A Minibinder for TfdA, One Variant at a Time

The target is a TfdA protein from Actinomycetota, named for a family of iron-dependent enzymes that use 2-oxoglutarate to oxidize small molecules. The sequence may be one domain of it.

Target sequence: MSVLTINKLTASVGAEVVGVDPERLGSDDSLGDAVLDALEDNGVLVFHGLHLNPEAQVAFSQRLGEIDRSADGHHPVSGIYPITLDKTKNKAAEYLKATFDWHIDGCTPMHDECPQKATVLSALEVAARGGETEFANTYAAYDSLDEADKERYSRLRVVHSLEASQRRVYPDPTPDQLSRWQARPTHENPLVWTHRNGRKSLVLGASADYIVGMDRDEGRALLAELLAHATTPDKVYSHKWSVGDTVIWDNQGVLHRAAPYEPNSPRHMLRTTVLGDEPIR

The site combines several kinds of surface. One helix offers K91, A92, Y95, L96 and A98, a mix of greasy and polar positions. Beside it lie a strand from Y81 to T84 and a loop from I104 to M110 that exposes D105 and several backbone groups. On the far side, helices carry L162, Q166, D176, R180 and W181, with R184 just beyond.

The binder is a 64-residue minibinder with three helices. Helix 1 and the loop after it face the strand and the first target helix, helix 2 crosses Y95 towards R180, and helix 3 sits near R180 and M110.

Starting design: MSEAAQEAKEVYEAALAELPGDRDLQIEALAQFVEDERPDVLSETGISASDVDEVAEELMELFS

The predicted pose of the binder on its target:
Amino acid sequence: MSVLTINKLTASVGAEVVGVDPERLGSDDSLGDAVLDALEDNGVLVFHGLHLNPEAQVAFSQRLGEIDRSADGHHPVSGIYPITLDKTKNKAAEYLKATFDWHIDGCTPMHDECPQKATVLSALEVAARGGETEFANTYAAYDSLDEADKERYSRLRVVHSLEASQRRVYPDPTPDQLSRWQARPTHENPLVWTHRNGRKSLVLGASADYIVGMDRDEGRALLAELLAHATTPDKVYSHKWSVGDTVIWDNQGVLHRAAPYEPNSPRHMLRTTVLGDEPIR
Amino acid sequence: MSEAAQEAKEVYEAALAELPGDRDLQIEALAQFVEDERPDVLSETGISASDVDEVAEELMELFS
Repeated sequence: MSVLTINKLTASVGAEVVGVDPERLGSDDSLGDAVLDALEDNGVLVFHGLHLNPEAQVAFSQRLGEIDRSADGHHPVSGIYPITLDKTKNKAAEYLKATFDWHIDGCTPMHDECPQKATVLSALEVAARGGETEFANTYAAYDSLDEADKERYSRLRVVHSLEASQRRVYPDPTPDQLSRWQARPTHENPLVWTHRNGRKSLVLGASADYIVGMDRDEGRALLAELLAHATTPDKVYSHKWSVGDTVIWDNQGVLHRAAPYEPNSPRHMLRTTVLGDEPIR
Repeated sequence: MSEAAQEAKEVYEAALAELPGDRDLQIEALAQFVEDERPDVLSETGISASDVDEVAEELMELFS
């Protein structure tokens, strides 16, 4: 029997990985390479009951690329970023409602940063109810388009902004909110991202505002239609977190969103972020 | 550093460490939190909450 069993979770996104020794995940090259291949194939990998220790999490994540260490100091292991979403312990979490809309991290950077390549998230404490993380594969969404749409959409450019994502949560902003949002740079991206390895994905989500050179209502309707196409229920994996779970996702080609949860629910995660070096082109 | 500035540093570090990882959403959530819950931080630094980059940059420099 092979060292790994990989079971698809949906037709287009997600696979469960079984039979992994957490102590070997960061140190065994052939195991690490098999997991990387599975991530490319499935967009999201789920490891139930892995109980991945922080050192192994960082060691494995480094196989994907350079690790974000900019927020070190809150955990003894460099590259581990503790996340506490219990609103009784972190009141700022009440203000992070835009994560409930479909998005890719890093489409509206403050500077010229590339979107992060991947996220590794391990659950230490979970909510009793709610709090799923949902995923949809934009490589698969692109691949499912007919050839005429692929050709047409490859020529389109989309303006992304913080304001676009924030207005979905706050449709009647205060003057101060609006001033902050509009002071942020906007970002013109291709609708179709051609990655270095030749794969193509759709750049969709809450920050996608309008299509350059197209009537605004028409362009917004097309963007909404494409997002709906990418996120029909049969194309979505909804992950219900259990203690010991590790989930890895390809941020650059996989949309994600959080589901709401009880305000006083314990939820404590360890995150490692793999930095990106591919601009959206 | 005044007591308000030290408390703002601690709030900023906690908010960044304990939020999901979309950087631009983290910064906006912090700005909204500071504007609504901690206006004393704004009065101590003289920076408007609408200047999210300056708020984050100013606090990061204090910690460097």

Both the structures and the binding outcomes here are computer predictions; nothing has been measured in a laboratory. Each variant was compared with the current lead, which at first was the starting design.

The first variant carried two neighboring substitutions on helix 2, E28→K and A29→R. E28 packed against L162, Q166 and W181, hydrogen-bonded to W181 and formed a salt bridge with R180, while A29 sat against Y95 and L96. Predicted binding was weaker, and the lead stayed as it was. The model gave no reliable placement for the new side chains, but a lysine at 28 would probably repel R180 where the glutamate had attracted it.

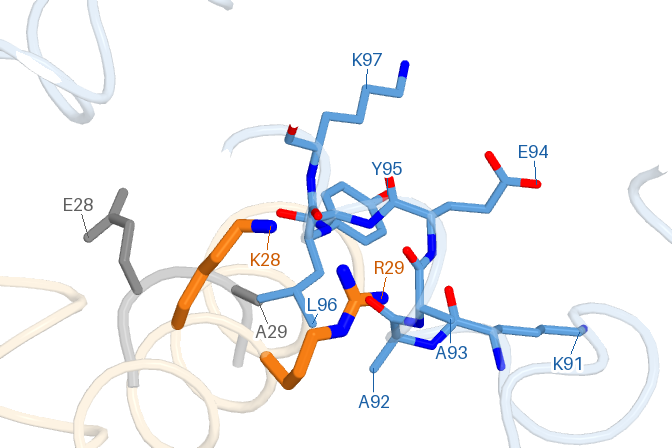
Close-up of E28→K and A29→R laid onto the earlier design's pose, with the old side chains gray, the new ones orange and target residues including K91, Y95 and L96 blue. Here and below, any dashes link polar atoms that lie close in one sampled model; the discussion ignores those that don't recur across predictions.

Next came D53→N on helix 3, where the aspartate packed on the target's M110. The substitution was expected to be harmless but no improvement, so the lead was kept. N53 hydrogen-bonded to R184 and to the backbone of R180, and binder residue E57 gained a hydrogen bond to H111. One possible reading is that these polar contacts merely offset the loss of a negative charge near two arginines.

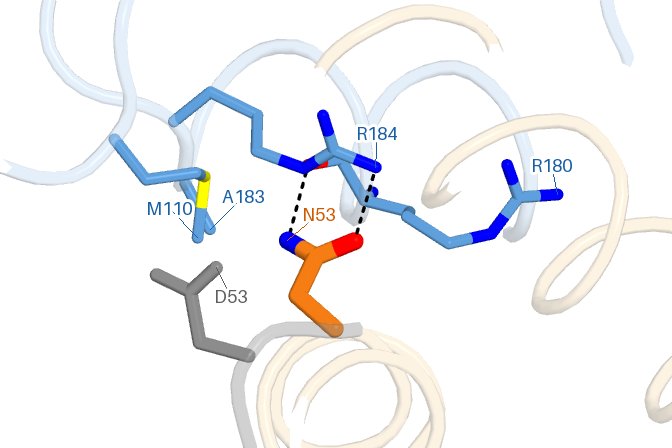
Close-up of D53→N with the target's M110, R180, A183 and R184.

A29→W then tested a large aromatic residue where the small alanine packed on Y95 and L96. It was expected to hurt, and the lead did not change. No trustworthy pose emerged for W29; its bulk was probably too much for a place where an alanine had fitted closely.

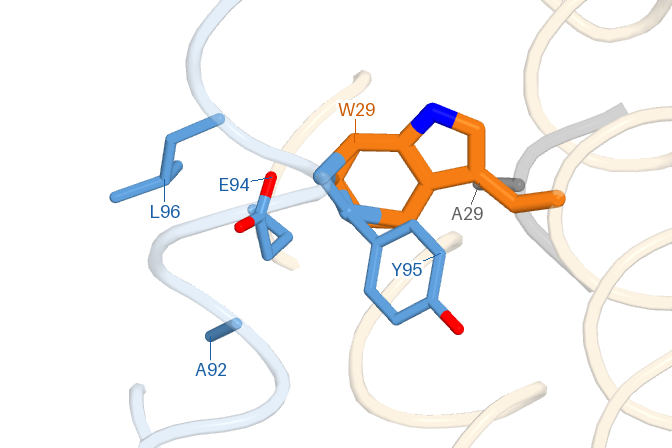
Close-up of A29→W with the target's A92, E94, Y95 and L96.

Another variant paired E18→L, at the end of helix 1, with G21→E in the following loop. E18 packed on T84 and shared a backbone-to-backbone hydrogen bond with it, and the backbone of G21 hydrogen-bonded to R271. The pair was inferior by the predicted score and was set aside. Its interface could not be modelled with confidence. Glycine is unusually flexible, so replacing it may have disturbed the loop, though the two effects cannot be separated.

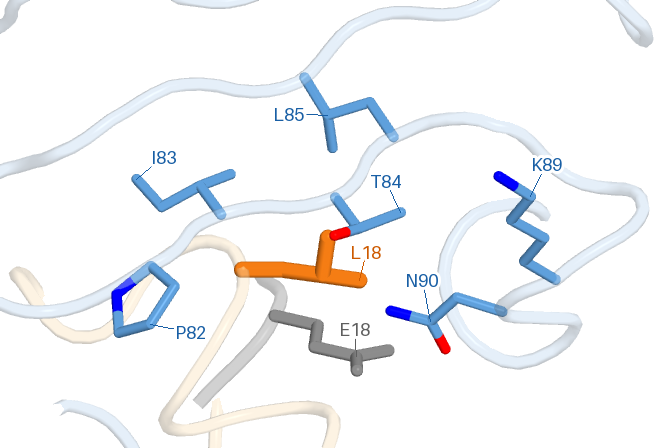
Close-up of E18→L laid onto the earlier design's pose, with target residues including I83, T84 and K89.

D22→T and E35→K were also tried together. D22, in the loop, packed on D105 despite the matching negative charges. E35, on helix 2, lay near D176, another like charge, but also made a salt bridge with R180. This variant was expected to be a weaker binder, and the lead stood. With no dependable pose, the contacts cannot explain why; one likely cost is that K35 would repel R180.

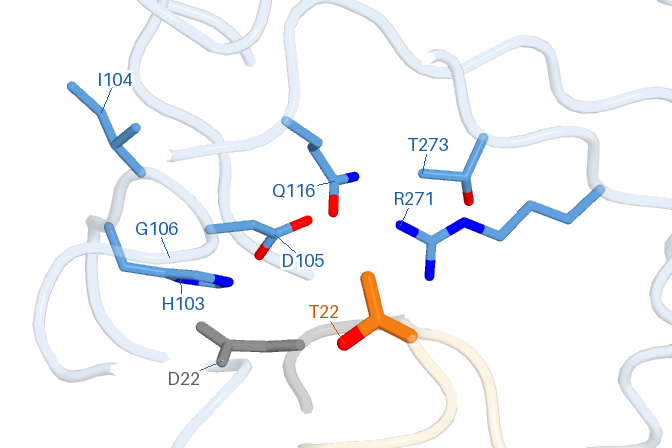
Close-up of D22→T laid onto the earlier design's pose, with target residues including D105, G106 and R271.

A49→F put a large aromatic ring in a loop where the alanine only grazed R180. Predicted binding was essentially unchanged, so the lead was retained. F49 made no more of R180 than the alanine had, which suggests that the added bulk found little surface to cover.

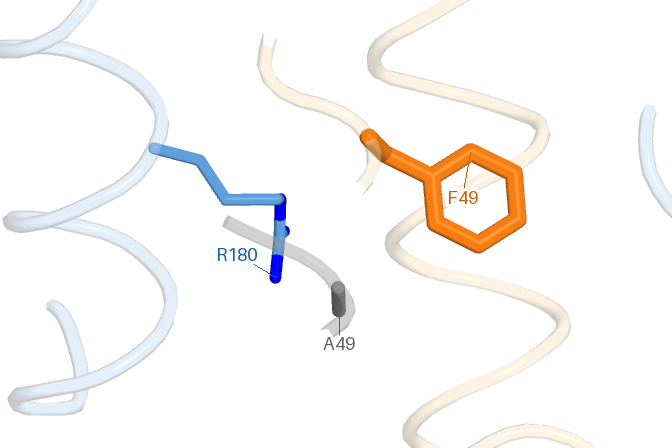
Close-up of A49→F, with the old binder laid onto the new pose, and the target's R180.

The following variant combined E10→D on helix 1, a position without steady target contact, with L19→F in the loop, where the leucine packed on A93 and L96. Predicted binding was far stronger, and this variant became the current lead. The binder shifted, and F19 now packed on L96, A98 and T99. D22 hydrogen-bonded to the backbone of C107, and the backbone of A17 to R271, while D24 lost its hydrogen bond to T108. The larger aromatic ring probably covered more greasy surface, but this pair alone cannot apportion the gain.

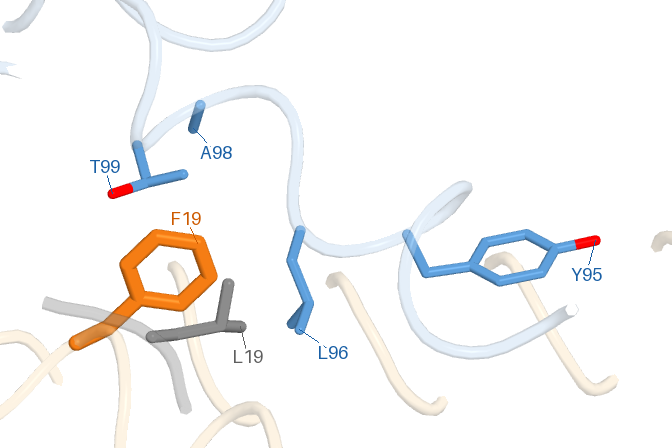
Close-up of L19→F, with the old binder laid onto the new pose, and the target's Y95, L96, A98 and T99.

On that lead, A14→Q on helix 1 was joined by I27→V on helix 2. A14 had brushed A92 and L96, and I27 had done little more than graze R184. The pair was predicted to be helpful and was carried forward. Q14's side chain hydrogen-bonded to the backbone of P82 and T84 and packed on T84 and A92, whereas V27 touched no more than I27 had. The new polar contacts are a plausible source of the gain, though the substitutions were not tested apart.

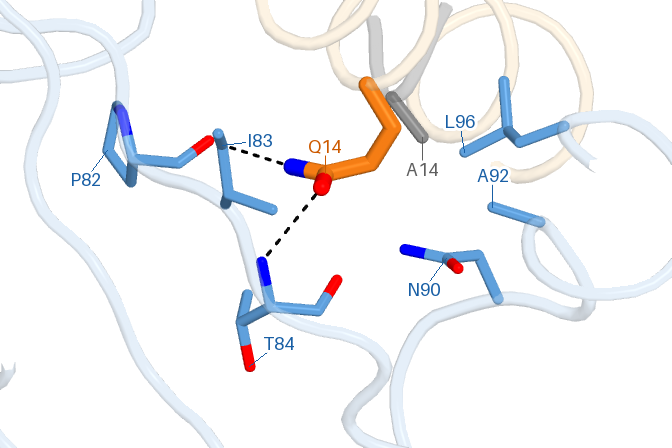
Close-up of A14→Q with target residues including P82, T84, A92 and L96.

E13→Y replaced a charged side chain on helix 1 that packed on H74. By the score it was neither superior nor inferior, and the lead remained. Y13 still packed on H74, and elsewhere E7 formed a salt bridge with K91. An aromatic ring can stack on histidine about as well as a glutamate can pair with it, which may be why little changed.

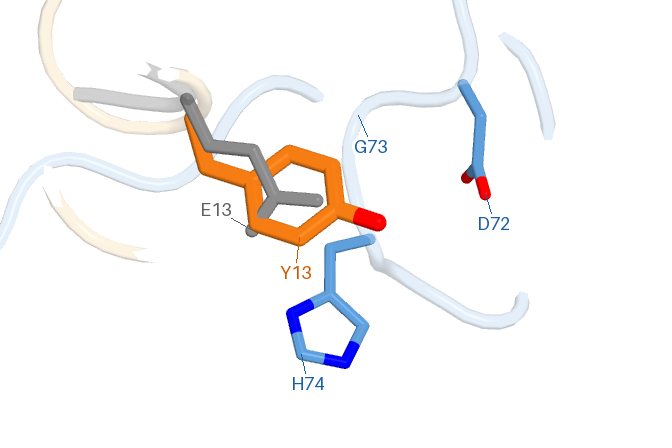
Close-up of E13→Y with the target's D72, G73 and H74.

D22→K reversed a charge in the loop. In the current lead, D22 sat near the like-charged D105, yet its side chain hydrogen-bonded to T108 and to the backbone of G106, C107 and T108. The substitution was predicted to be harmful and was dropped. K22 did gain a salt bridge with D105 and a hydrogen bond to H103, but lost the whole set of bonds to the 106–108 stretch, which probably mattered more than easing the repulsion.

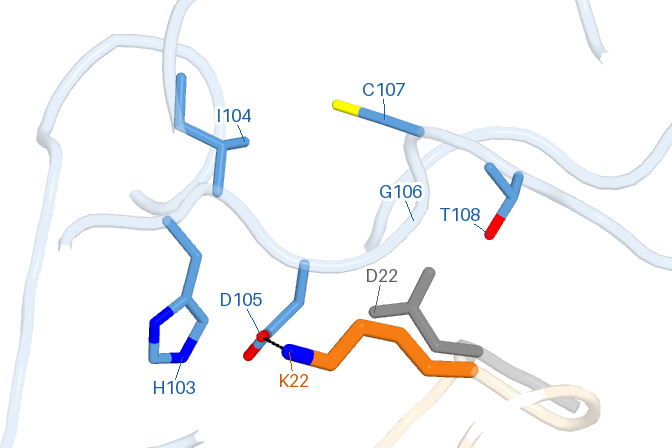
Close-up of D22→K with the target's H103, I104, D105, G106, C107 and T108.

F19→V and Q32→E came as a pair. F19 packed on L96, A98 and T99; Q32, on helix 2, packed on Y95 and Q177 and hydrogen-bonded to Q177 and R180. Predicted binding was far weaker, and the lead held. The model settled on no clear interface, but valine is much smaller than phenylalanine and would probably leave greasy surface uncovered. The share due to E32 is unknown.

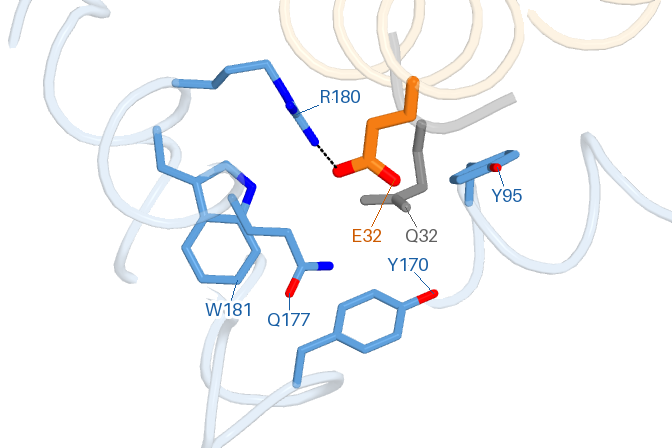
Close-up of Q32→E with the target's Y95, Y170, Q177, R180 and W181.

F19→L, made alone, returned the loop's aromatic residue to the original leucine. This single substitution was expected to hurt badly, so F19 stayed. L19 packed only on L96, losing A98 and T99, and E18 lost a hydrogen bond to T99. The comparison ties much of the predicted strength to the phenylalanine itself, probably through its broader greasy contact.

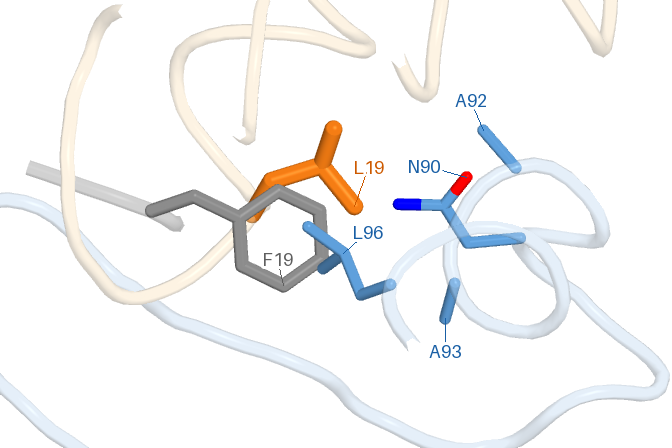
Close-up of F19→L, with the old binder laid onto the new pose, and the target's N90, A92, A93 and L96.

A29→V made a modest increase in size on helix 2, where A29 packed on Y95. It was expected to be about as strong a binder as the lead, which was not replaced. V29 touched both Y95 and L96, so the site seems to have room for a slightly larger greasy side chain without rewarding it.

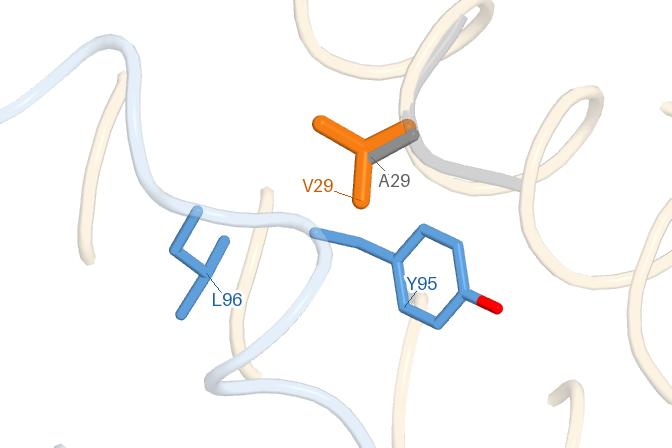
Close-up of A29→V with the target's Y95 and L96.

Q14→S and D22→P together altered two hydrogen-bonding positions: Q14 reached the backbone of P82 and T84, and D22 that of G106, C107 and T108. The double variant was far inferior by the predicted score and was rejected. S14 scarcely met K89, P22 only packed on D105, and the binder shifted. Neither new side chain replaced the lost hydrogen bonds, a likely reason for the drop, though the blame cannot be divided.

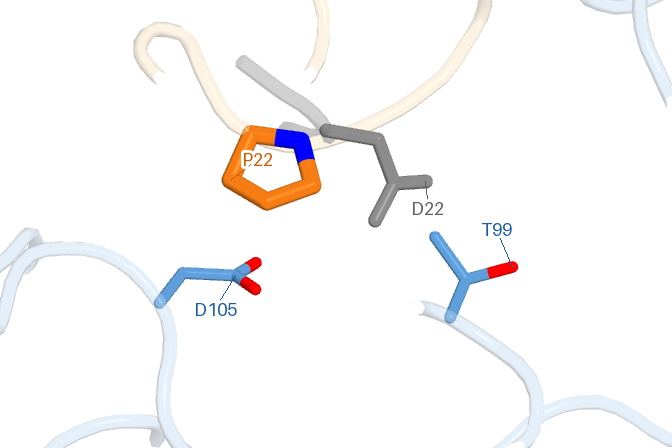
Close-up of D22→P, with the old binder laid onto the new pose, and the target's T99 and D105.

V11→I on helix 1, where the valine packed on A92, was combined with E28→Y on helix 2, where the glutamate held its salt bridge with R180 alongside its contacts with L162, Q166 and W181. Predicted binding was weaker, and the lead was kept. I11 still packed on A92, and Y28 kept the packing and the hydrogen bond to W181 but lost the salt bridge. That lost charge pairing is the likeliest cause, even though D53 formed a new salt bridge with R180.

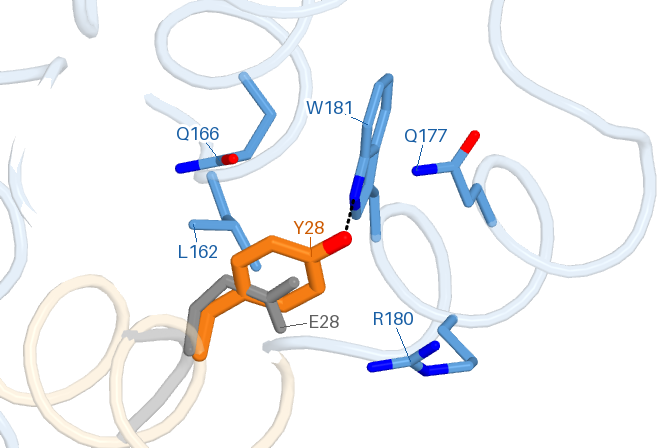
Close-up of E28→Y with the target's L162, Q166, Q177, R180 and W181.

Q14→R exchanged the glutamine, bonded to the backbone of P82 and T84, for a longer, positively charged side chain. This was expected to be a weaker binder and was not adopted. R14 packed on L96 but made neither backbone hydrogen bond, and their loss probably outweighed the new contact.

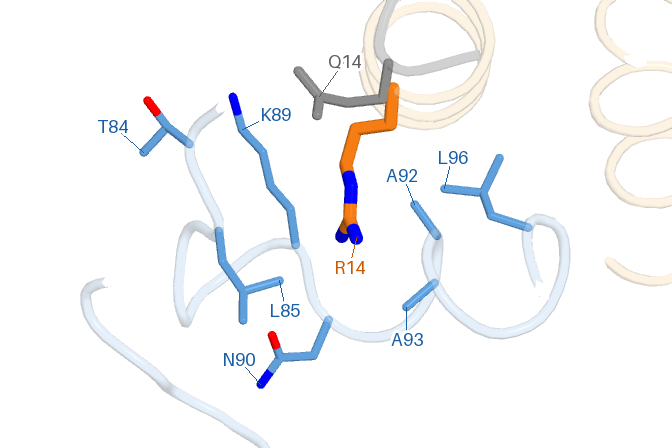
Close-up of Q14→R with target residues including T84, K89, A92 and L96.

E37→N, on helix 2, removed a glutamate that formed a salt bridge with K91 and both packed on and hydrogen-bonded to Y95. Predicted binding was stronger, and the variant became the current lead. N37 barely met Y95, but E7 took up the salt bridge with K91, V11 packed on Y95 and Q14 on L96. The replacement salt bridge may explain why losing E37's was tolerable; the contacts do not fully account for the gain.

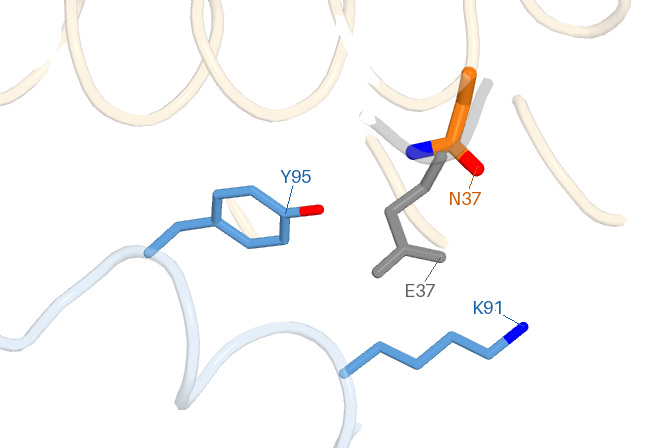
Close-up of E37→N with the target's K91 and Y95.

That last variant was the best overall, with far stronger predicted binding than the starting design. It carries E10→D, A14→Q, L19→F, I27→V and E37→N.

Final design: MSEAAQEAKDVYEQALAEFPGDRDLQVEALAQFVEDNRPDVLSETGISASDVDEVAEELMELFS

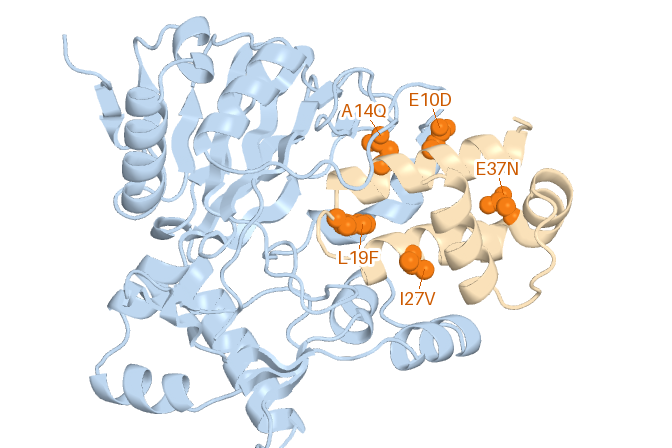
The whole final complex, with the target pale blue, the binder pale orange and the side chains that differ from the starting design shown as orange spheres.

What does this target want from a binder? Above all, the predictions favor a large aromatic side chain at position 19, against L96, A98 and T99. Leucine alone was far worse there, and valine did badly in a pair.

At position 14 they favor a neutral polar side chain long enough to hydrogen-bond to the backbone of P82 and T84. Arginine lost those bonds, as did serine, though serine was tested only alongside another substitution. At position 22 they favor aspartate, which bonds to the 106–108 loop despite its closeness to D105. Lysine was worse on its own; threonine and proline also fared poorly, but in pairs.

Position 28 appears to want a negative charge for R180 in a side chain that also packs by W181, although both replacements came with other changes. Position 29 should stay small and greasy: valine was tolerated, tryptophan was not. At position 37, asparagine was preferred to glutamate, with E7 left to pair with K91.

Positions 13, 49 and 53 accepted the single substitutions tried without a clear change. The main things to avoid are shrinking the side chain at 19, giving up the hydrogen bonds at 14 and 22, and forcing bulk in at 29.